# Lab notebook: a minibinder against a YopX domain protein

Target: YopX protein domain-containing protein, from metagenomes.

Target sequence: MNNIKFRQAIFLGDEFHHWHYWGFIDGAFIGPETNLSSTSEALKNSQMFTTLLDKNKARIYEGDKVKDWHNDYKAVVVEWDEGWSGFAPFINFTNHHQSDMTEVIGNIYESD

Starting binder sequence: SSYPGFEKVKKYKSGDLAIEIEENEEDGSVRITIFKDDKEIGEIELSKEDQKNPPKFMRELLEIIKNN

Folding the sequences together gives this model.
């Protein structure tokens, strides 16, 4: 249950402002932010924790941009693959080993 | 009749969502029930084996909430 974690992108107008982290945090449940948006909209803006850590022990979320040092400067977006029921780019390799060789360098909302 | 204290039930609420987690102490299976505005909108039941694959069941939970 401790791995059930999400992050919700919070916008002020059209601009990304901050993350609302939700799910099970330190034994407590925190729901999505729904004061200004419907639950459906909040979930549409939410990204799932992959249960994987990068080489720096940072949590890897859906929508993160990761780079493999073998691919030198190539960023890949972490995405759910329906067919494998797992997260690309990790689904074609032993997940924990490859994630230990990757680095989170950004995400789809905070690019550059 | 049922006896209080033989089932481990934890209830969580935040905003319009509530989650009830019930653990069966005999086989270690877990049932997660999700409520929106005090209405049950779905549930999943996880064997001990299912609990070893968090991304799969987390995706299921997310889909329940998204569709309600």
């Amino acid at each position: 249950m401790n791995n059930i974690k999400f992050r919700q992108a919070i916008f002020l107008g059209d601009e990304f402002h901050h993350w609302h982290y939700w799910g099970f945090i330190d034994g407590a449940f925190i729901g999505p932010e729904t004061n200004l948006s419907s639950t459906s909209e909040a979930l549409k803006n939410s990204q799932m924790f992959t249960t994987l850590l990068d080489k720096n022990k940072a949590r890897i979320y859906e929508g993160d941009k990761v780079k493999d040092w073998h691919n030198d400067y190539k960023a890949v977006v972490v995405e759910w693959d329906e067919g494998w029921s797992g997260f690309a780019p990790f689904i074609n390799f032993t997940n924990h080993h490859q994630s230990d060789m990757t680095e989170v360098i950004g995400n789809i909302y905070e690019s550059d | 009749s049922s006896y209080p204290g033989f089932e481990k039930v934890k209830k969580y609420k935040s905003g319009d969502l509530a989650i009830e987690i019930e653990e069966n102490e005999e086989d270690g299976s877990v049932r997660i029930t999700i409520f929106k505005d005090d209405k049950e909108i779905g549930e999943i039941e996880l064997s001990k084996e299912d609990q070893k694959n968090p991304p799969k069941f987390m995706r299921e939970l997310l889909e329940i909430i998204k569709n309600n």

Nothing here has been measured in a lab: the structures are computed, and each effect is called from a structure prediction model's own score for the interface.

## S14T

Residue 14 of the binder sits on strand 1. S14 lies against the target's F29 and I30, and its side chain hydrogen-bonds to the backbone of G31. The mutation keeps the hydroxyl and adds a methyl group.

With S14T, the binder is expected to bind less tightly, so S14 stays. T14 keeps the hydrogen bond and both neighbors, and also touches G31. Nothing is visibly lost; the extra methyl may simply crowd a snug spot.

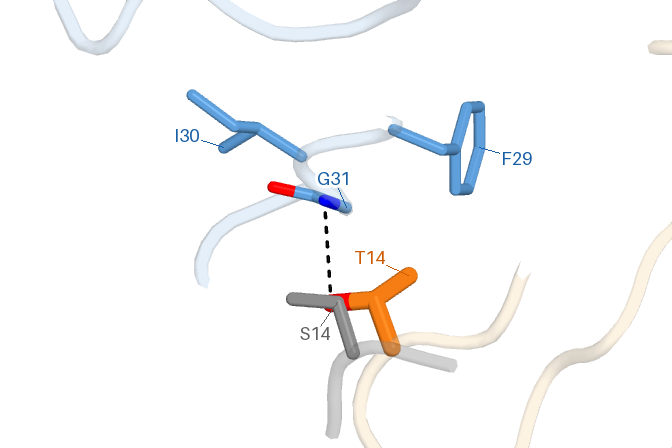
S14T in close-up, with the old side chain gray, the new one orange and target residues F29, I30 and G31 blue. Dashes in these pictures mark polar contacts in a single prediction; some don't hold up in repeat predictions, and the text doesn't count them.

## F57Y

F57, on helix 2 of the binder, rests against the target's I4. Tyrosine keeps the aromatic ring and adds a hydroxyl.

Versus the running best, F57Y is predicted to bind better, and Y57 is carried forward. Y57 still touches I4, while the binder's L62 now also reaches the target's M48. The ring's hydrophobic contact survives, and the hydroxyl is probably tolerated at its edge, but the contacts don't fully explain the gain.

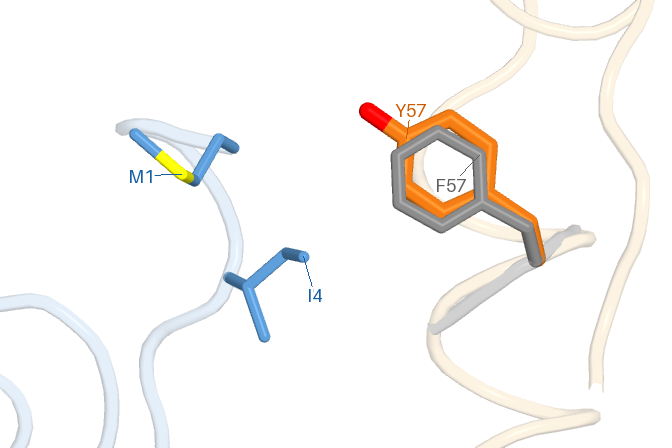
F57Y in close-up, with target residues M1 and I4.

## I19V

I19, on strand 2 of the binder, packs against the target's F29. Valine is also hydrophobic, but one carbon smaller.

For binding to the target, I19V is predicted to be inconsequential, and the running best keeps I19. V19 holds on to F29 and touches F24 as well. A slightly smaller greasy side chain seems to serve this aromatic patch about equally well.

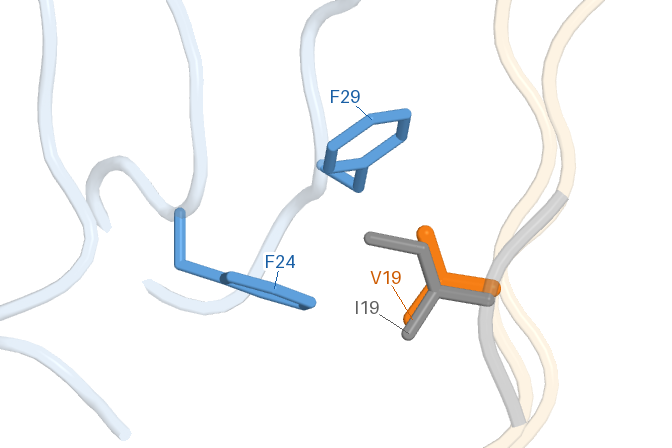
I19V in close-up, with target residues F24 and F29.

## R59L

R59, on helix 2, does two jobs: it lies along the target's M48 and W80, and it forms a salt bridge with E62. Leucine can do only the first.

Entry for R59L: relative to the running best, predicted binding deteriorates, and R59 stays. L59 still touches M48 and W80, but the salt bridge is gone. Elsewhere, D16 loses its hydrogen bond to T39, and L62 loses L43 and M48. The likeliest reason is the missing positive charge opposite E62.

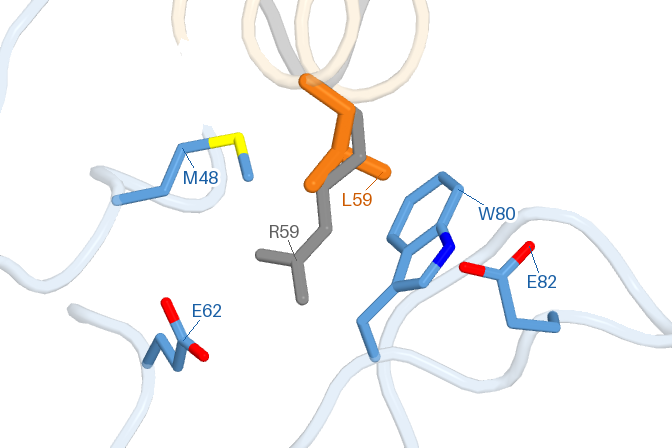
R59L in close-up, with target residues M48, E62 and W80 among those drawn.

## L17V

L17, on strand 2 of the binder, packs on the target's P32. Valine is shorter and equally nonpolar.

With L17V, the binder is expected to bind less tightly, so L17 is kept. V17 still touches P32 and gains F29, but the binder's I21 loses its contact with M1. The shorter side chain may fill this spot less well, though the contacts alone don't settle it.

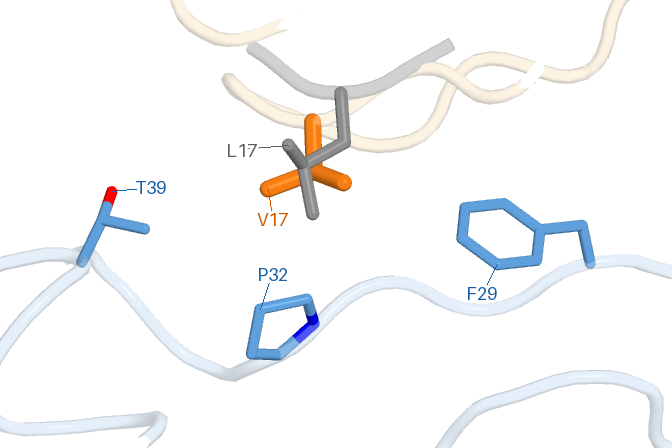
L17V in close-up, with target residues F29, P32 and T39.

## M58F

M58 sits mid-interface on helix 2, touching the target's N3, I4, M48 and F49. Phenylalanine swaps a flexible chain for a rigid ring.

Versus the running best, M58F is predicted to bind far worse, and M58 stays. The model finds no placement it trusts, so there are no new contacts to read. A rigid, wholly nonpolar ring may fit poorly among these residues.

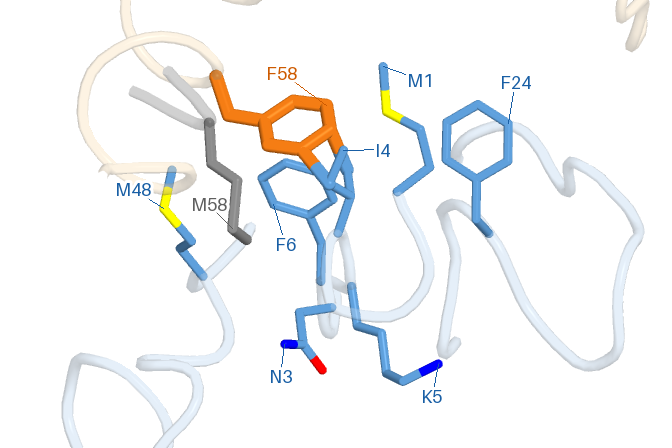
M58F in close-up, with target residues N3, I4 and M48 among those drawn.

## P55Y + K56L + R59M + I65Y

This candidate changes four positions on helix 2. P55 touches the target's T51, W80 and F87; K56 only grazes W80; R59 packs on M48 and W80 and pairs with E62; I65 packs on L43.

For binding to the target, P55Y + K56L + R59M + I65Y is predicted to be very harmful, and none of it is kept. The binding pose is no longer reliable. R59M removes the charge that faces E62, and two tyrosines add bulk, but the four effects can't be separated.

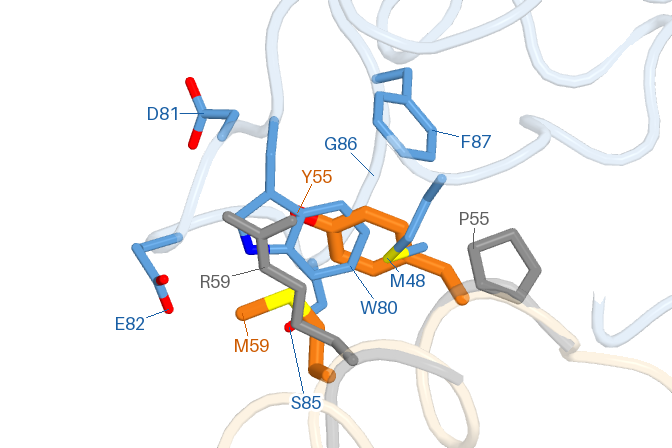
P55Y and R59M in close-up, the variant laid onto the earlier design's pose, with target residues M48, W80 and F87 among those drawn.

## L17Y + I19V + I21T + L62F

Three of these mutations fall on strand 2, where L17 touches P32, I19 touches F29, and I21 touches M1 and F24. The fourth is on helix 2, where L62 packs on F6, W22, L43 and M48.

Entry for L17Y + I19V + I21T + L62F: relative to the running best, predicted binding deteriorates sharply, and all four are dropped. No dependable pose remains. I19V was neutral alone, so suspicion falls on the others or on the combination. I21T, for one, puts a polar group beside M1 and F24.

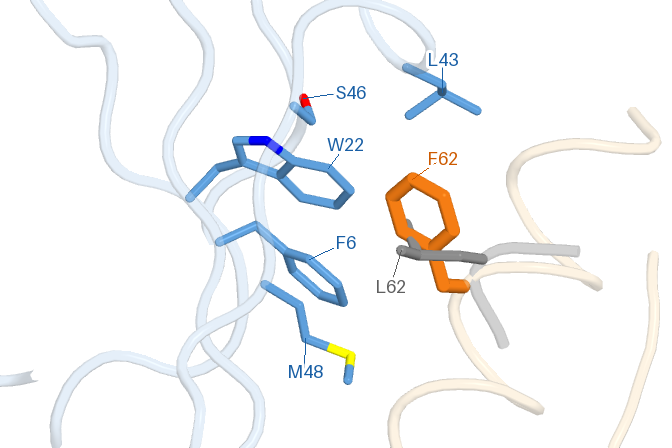
L62F in close-up, with target residues F6, W22, L43, S46 and M48.

## P55A

P55 touches the target's T51, W80 and F87 from helix 2. Here it changes alone, to the smaller alanine.

With P55A, the binder is expected to bind less tightly, and P55 stays. A55 keeps W80 and F87 and adds F93, but loses T51. The binder shifts elsewhere: K52's backbone gains a hydrogen bond to N3 and P54 reaches I4, while Y12 loses F24, S14 loses F29 and Y57 loses I4. Proline's larger nonpolar surface probably suits this spot better.

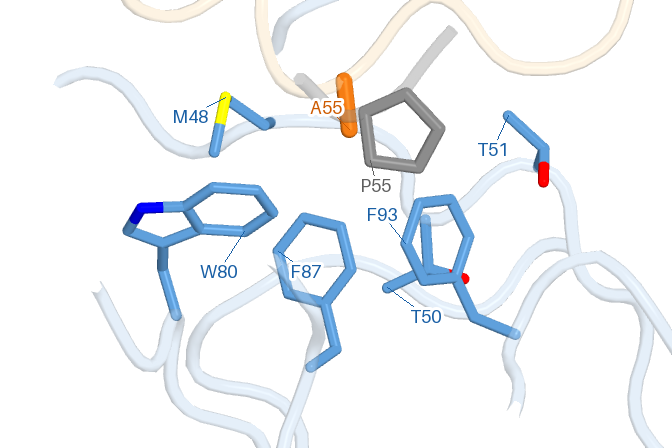
P55A in close-up, with target residues T51, W80, F87 and F93 among those drawn.

## Y12R + I21A + P55D + L61I

Y12, on strand 1, packs on the target's M1, F24 and F29, and I21 beside it covers M1 and F24. On helix 2, P55 touches T51, W80 and F87, and L61 just reaches I4.

Versus the running best, Y12R + I21A + P55D + L61I is predicted to bind far worse, and nothing is carried forward. No confident contacts can be read. Two of the mutations put charges against largely hydrophobic surface and a third strips bulk away, a plausible cause, though the blame can't be divided.

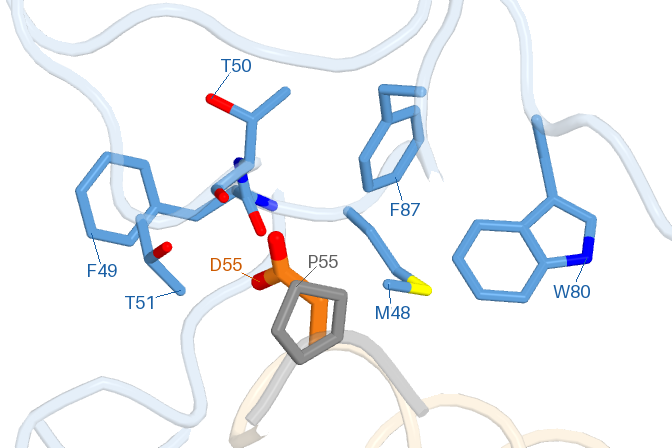
P55D in close-up, the variant laid onto the earlier design's pose, with target residues T51, W80 and F87 among those drawn.

## I19Y

I19 returns, packed on the target's F29 and this time exchanged for a much larger aromatic residue.

For binding to the target, I19Y is predicted to be very harmful, so I19 stays. The pose can't be trusted. Since valine was tolerated here, the trouble is probably tyrosine's size or its hydroxyl.

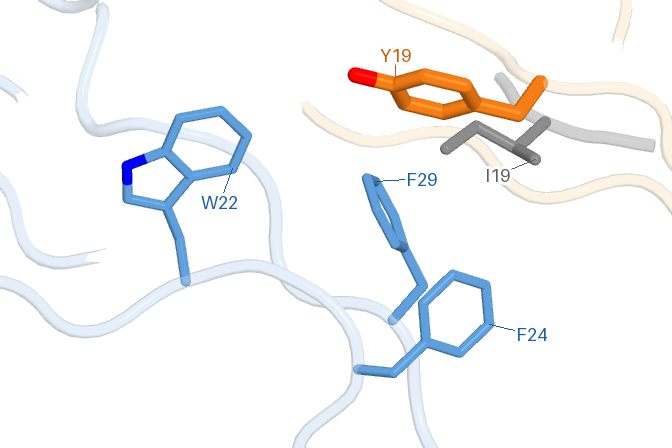
I19Y in close-up, with target residues W22, F24 and F29.

## S14Q + I19V + K36Y + R59Q

S14 touches F29 and I30 and bonds to the backbone of G31; I19 packs on F29; K36, on strand 3, only brushes T39; R59 touches M48 and W80 and pairs with E62.

Entry for S14Q + I19V + K36Y + R59Q: relative to the running best, predicted binding deteriorates sharply, and all four are discarded. Again there is no reliable pose. Glutamine at 59 is polar but uncharged, so it cannot form the salt bridge with E62; that may contribute, as may the longer side chain at 14.

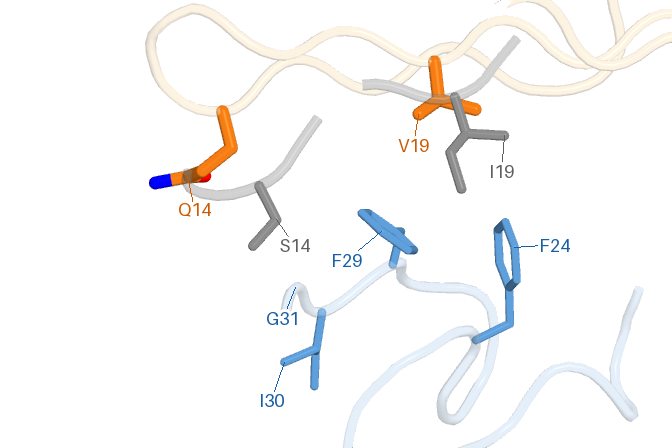
S14Q and I19V in close-up, the variant laid onto the earlier design's pose, with target residues F24, F29, I30 and G31.

## M58H

M58, still touching N3, I4, M48 and F49, is now exchanged for histidine, a ring with polar nitrogens.

With M58H, the binder is expected to bind much more tightly, and H58 is carried forward. H58 keeps N3 and I4 but gives up M48 and F49. L17 gains F29 and I65 gains W22, while D16 loses T39, and P54 and P55 lose T51. The contact changes don't account for so large a gain; a polar ring beside N3 may be part of it.

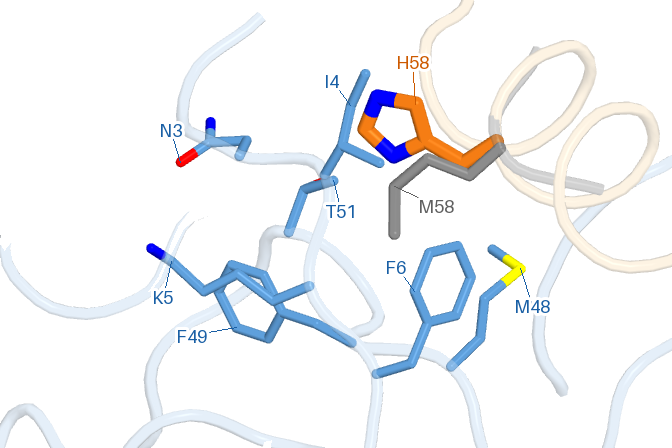
M58H in close-up, with target residues N3, I4, M48 and F49 among those drawn.

## K8L + P55N + H58A + R59K

K8, on strand 1, has no steady contact with the target. P55 now touches W80, H58 touches N3 and I4, and R59 keeps M48, W80 and the E62 salt bridge.

Versus the running best, K8L + P55N + H58A + R59K is predicted to bind far worse, and the running best is unchanged. N55 gains a hydrogen bond to the backbone of T50 and touches W80 and F87, but A58 loses N3, and K59 keeps its packing without the salt bridge. Losing the histidine ring and the salt bridge probably outweighs the new hydrogen bond.

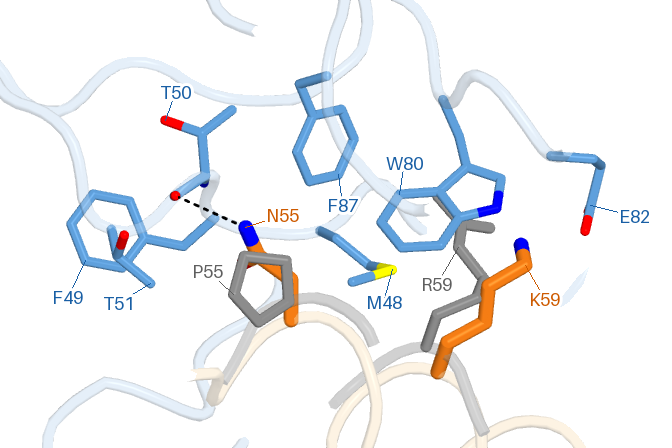
P55N and R59K in close-up, with target residues M48, T50, W80 and F87 among those drawn.

## G15K + P54E + L62F + I65L

G15, in a loop, has no steady target contact, and P54 only grazes T51. L62 packs on F6, W22 and M48, and I65 on W22.

For binding to the target, G15K + P54E + L62F + I65L is predicted to be beneficial, and all four are carried forward. K15 hydrogen-bonds to N35 and E54 to N3. F62 touches F6, L43, S46 and M48, and L65 touches W22 and L43. D16 regains T39 and P55 regains T51, while S14 loses I30, L17 loses F29 and P55 loses W80. The new polar and hydrophobic contacts plausibly help together, but no single mutation can take the credit.

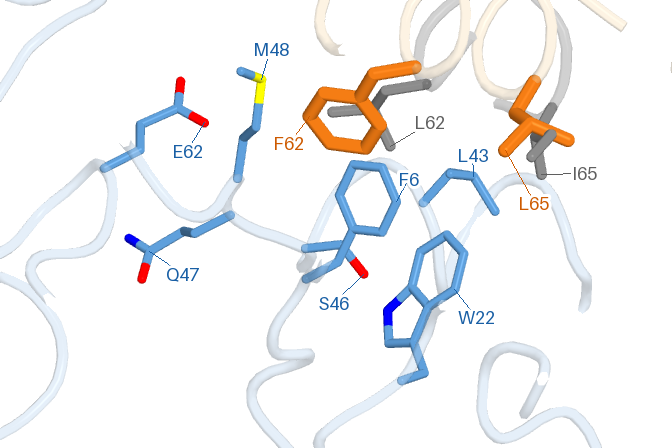
L62F and I65L in close-up, with target residues F6, W22, L43, S46 and M48 among those drawn.

## I32V + R59K + L61H + F62L

I32, on strand 3, packs on the target's M1. On helix 2, R59 pairs with E62, L61 touches I4 and F6, and F62 touches F6, L43, S46 and M48.

Entry for I32V + R59K + L61H + F62L: relative to the running best, predicted binding deteriorates sharply, and none is kept. The pose is unreliable. L61H places a polar ring against hydrophobic I4 and F6, a likely contributor, but the mutations aren't isolated.

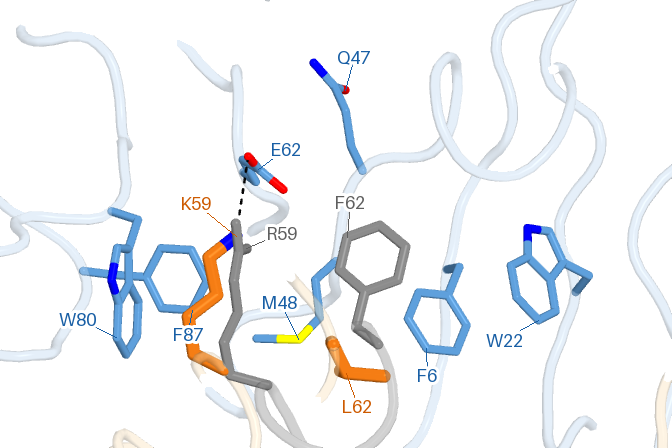
F62L and R59K in close-up, with target residues F6, M48, E62 and W80 among those drawn.

## Final design

The overall best is the running best carrying F57Y, M58H, G15K, P54E, L62F and I65L. It is predicted to bind far better than the starting design, in a pose the model is confident about.

Final binder sequence: SSYPGFEKVKKYKSKDLAIEIEENEEDGSVRITIFKDDKEIGEIELSKEDQKNEPKYHRELFEILKNN

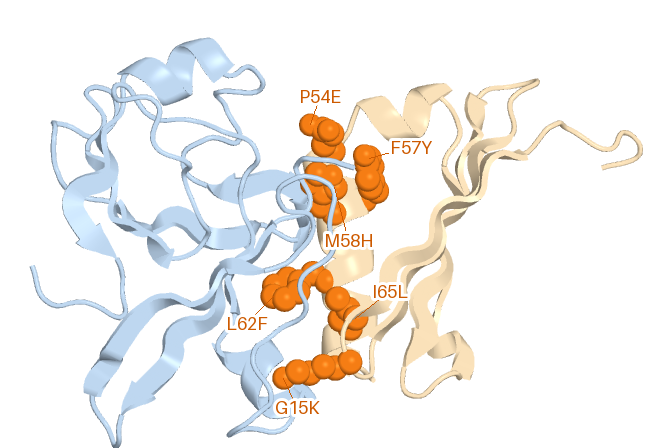
The whole final complex, target pale blue and binder pale orange, with the side chains that differ from the start as orange spheres.

## What this target wants from a binder

The predictions favor a mostly hydrophobic binder face with a few well-placed polar groups. On the strands, Y12, I19 and I21 cover the target's F24 and F29, with I21 and I32 reaching M1. Position 19 wants a modest aliphatic side chain: valine matches isoleucine, tyrosine does not. Position 17 favors leucine over valine, and position 14 favors a small serine that bonds to the backbone of G31.

On helix 2, F62 and L65 fill the hydrophobic area around F6, W22, L43 and M48, though their benefit was seen only alongside K15 and E54. Position 57 favors tyrosine over phenylalanine. Position 58 is the most sensitive: histidine is strongly favored over methionine, and phenylalanine is strongly disfavored. Position 55 favors proline over alanine.

Position 59 wants arginine, which packs on W80 and pairs with E62. Leucine alone weakens predicted binding, and every candidate with methionine, glutamine or lysine there fared far worse, always in company with other mutations.

The main things to avoid are losing the charge opposite E62 and forcing a large ring into position 19. Charged or polar groups against the hydrophobic patches also look risky, though that evidence comes only from combined mutations.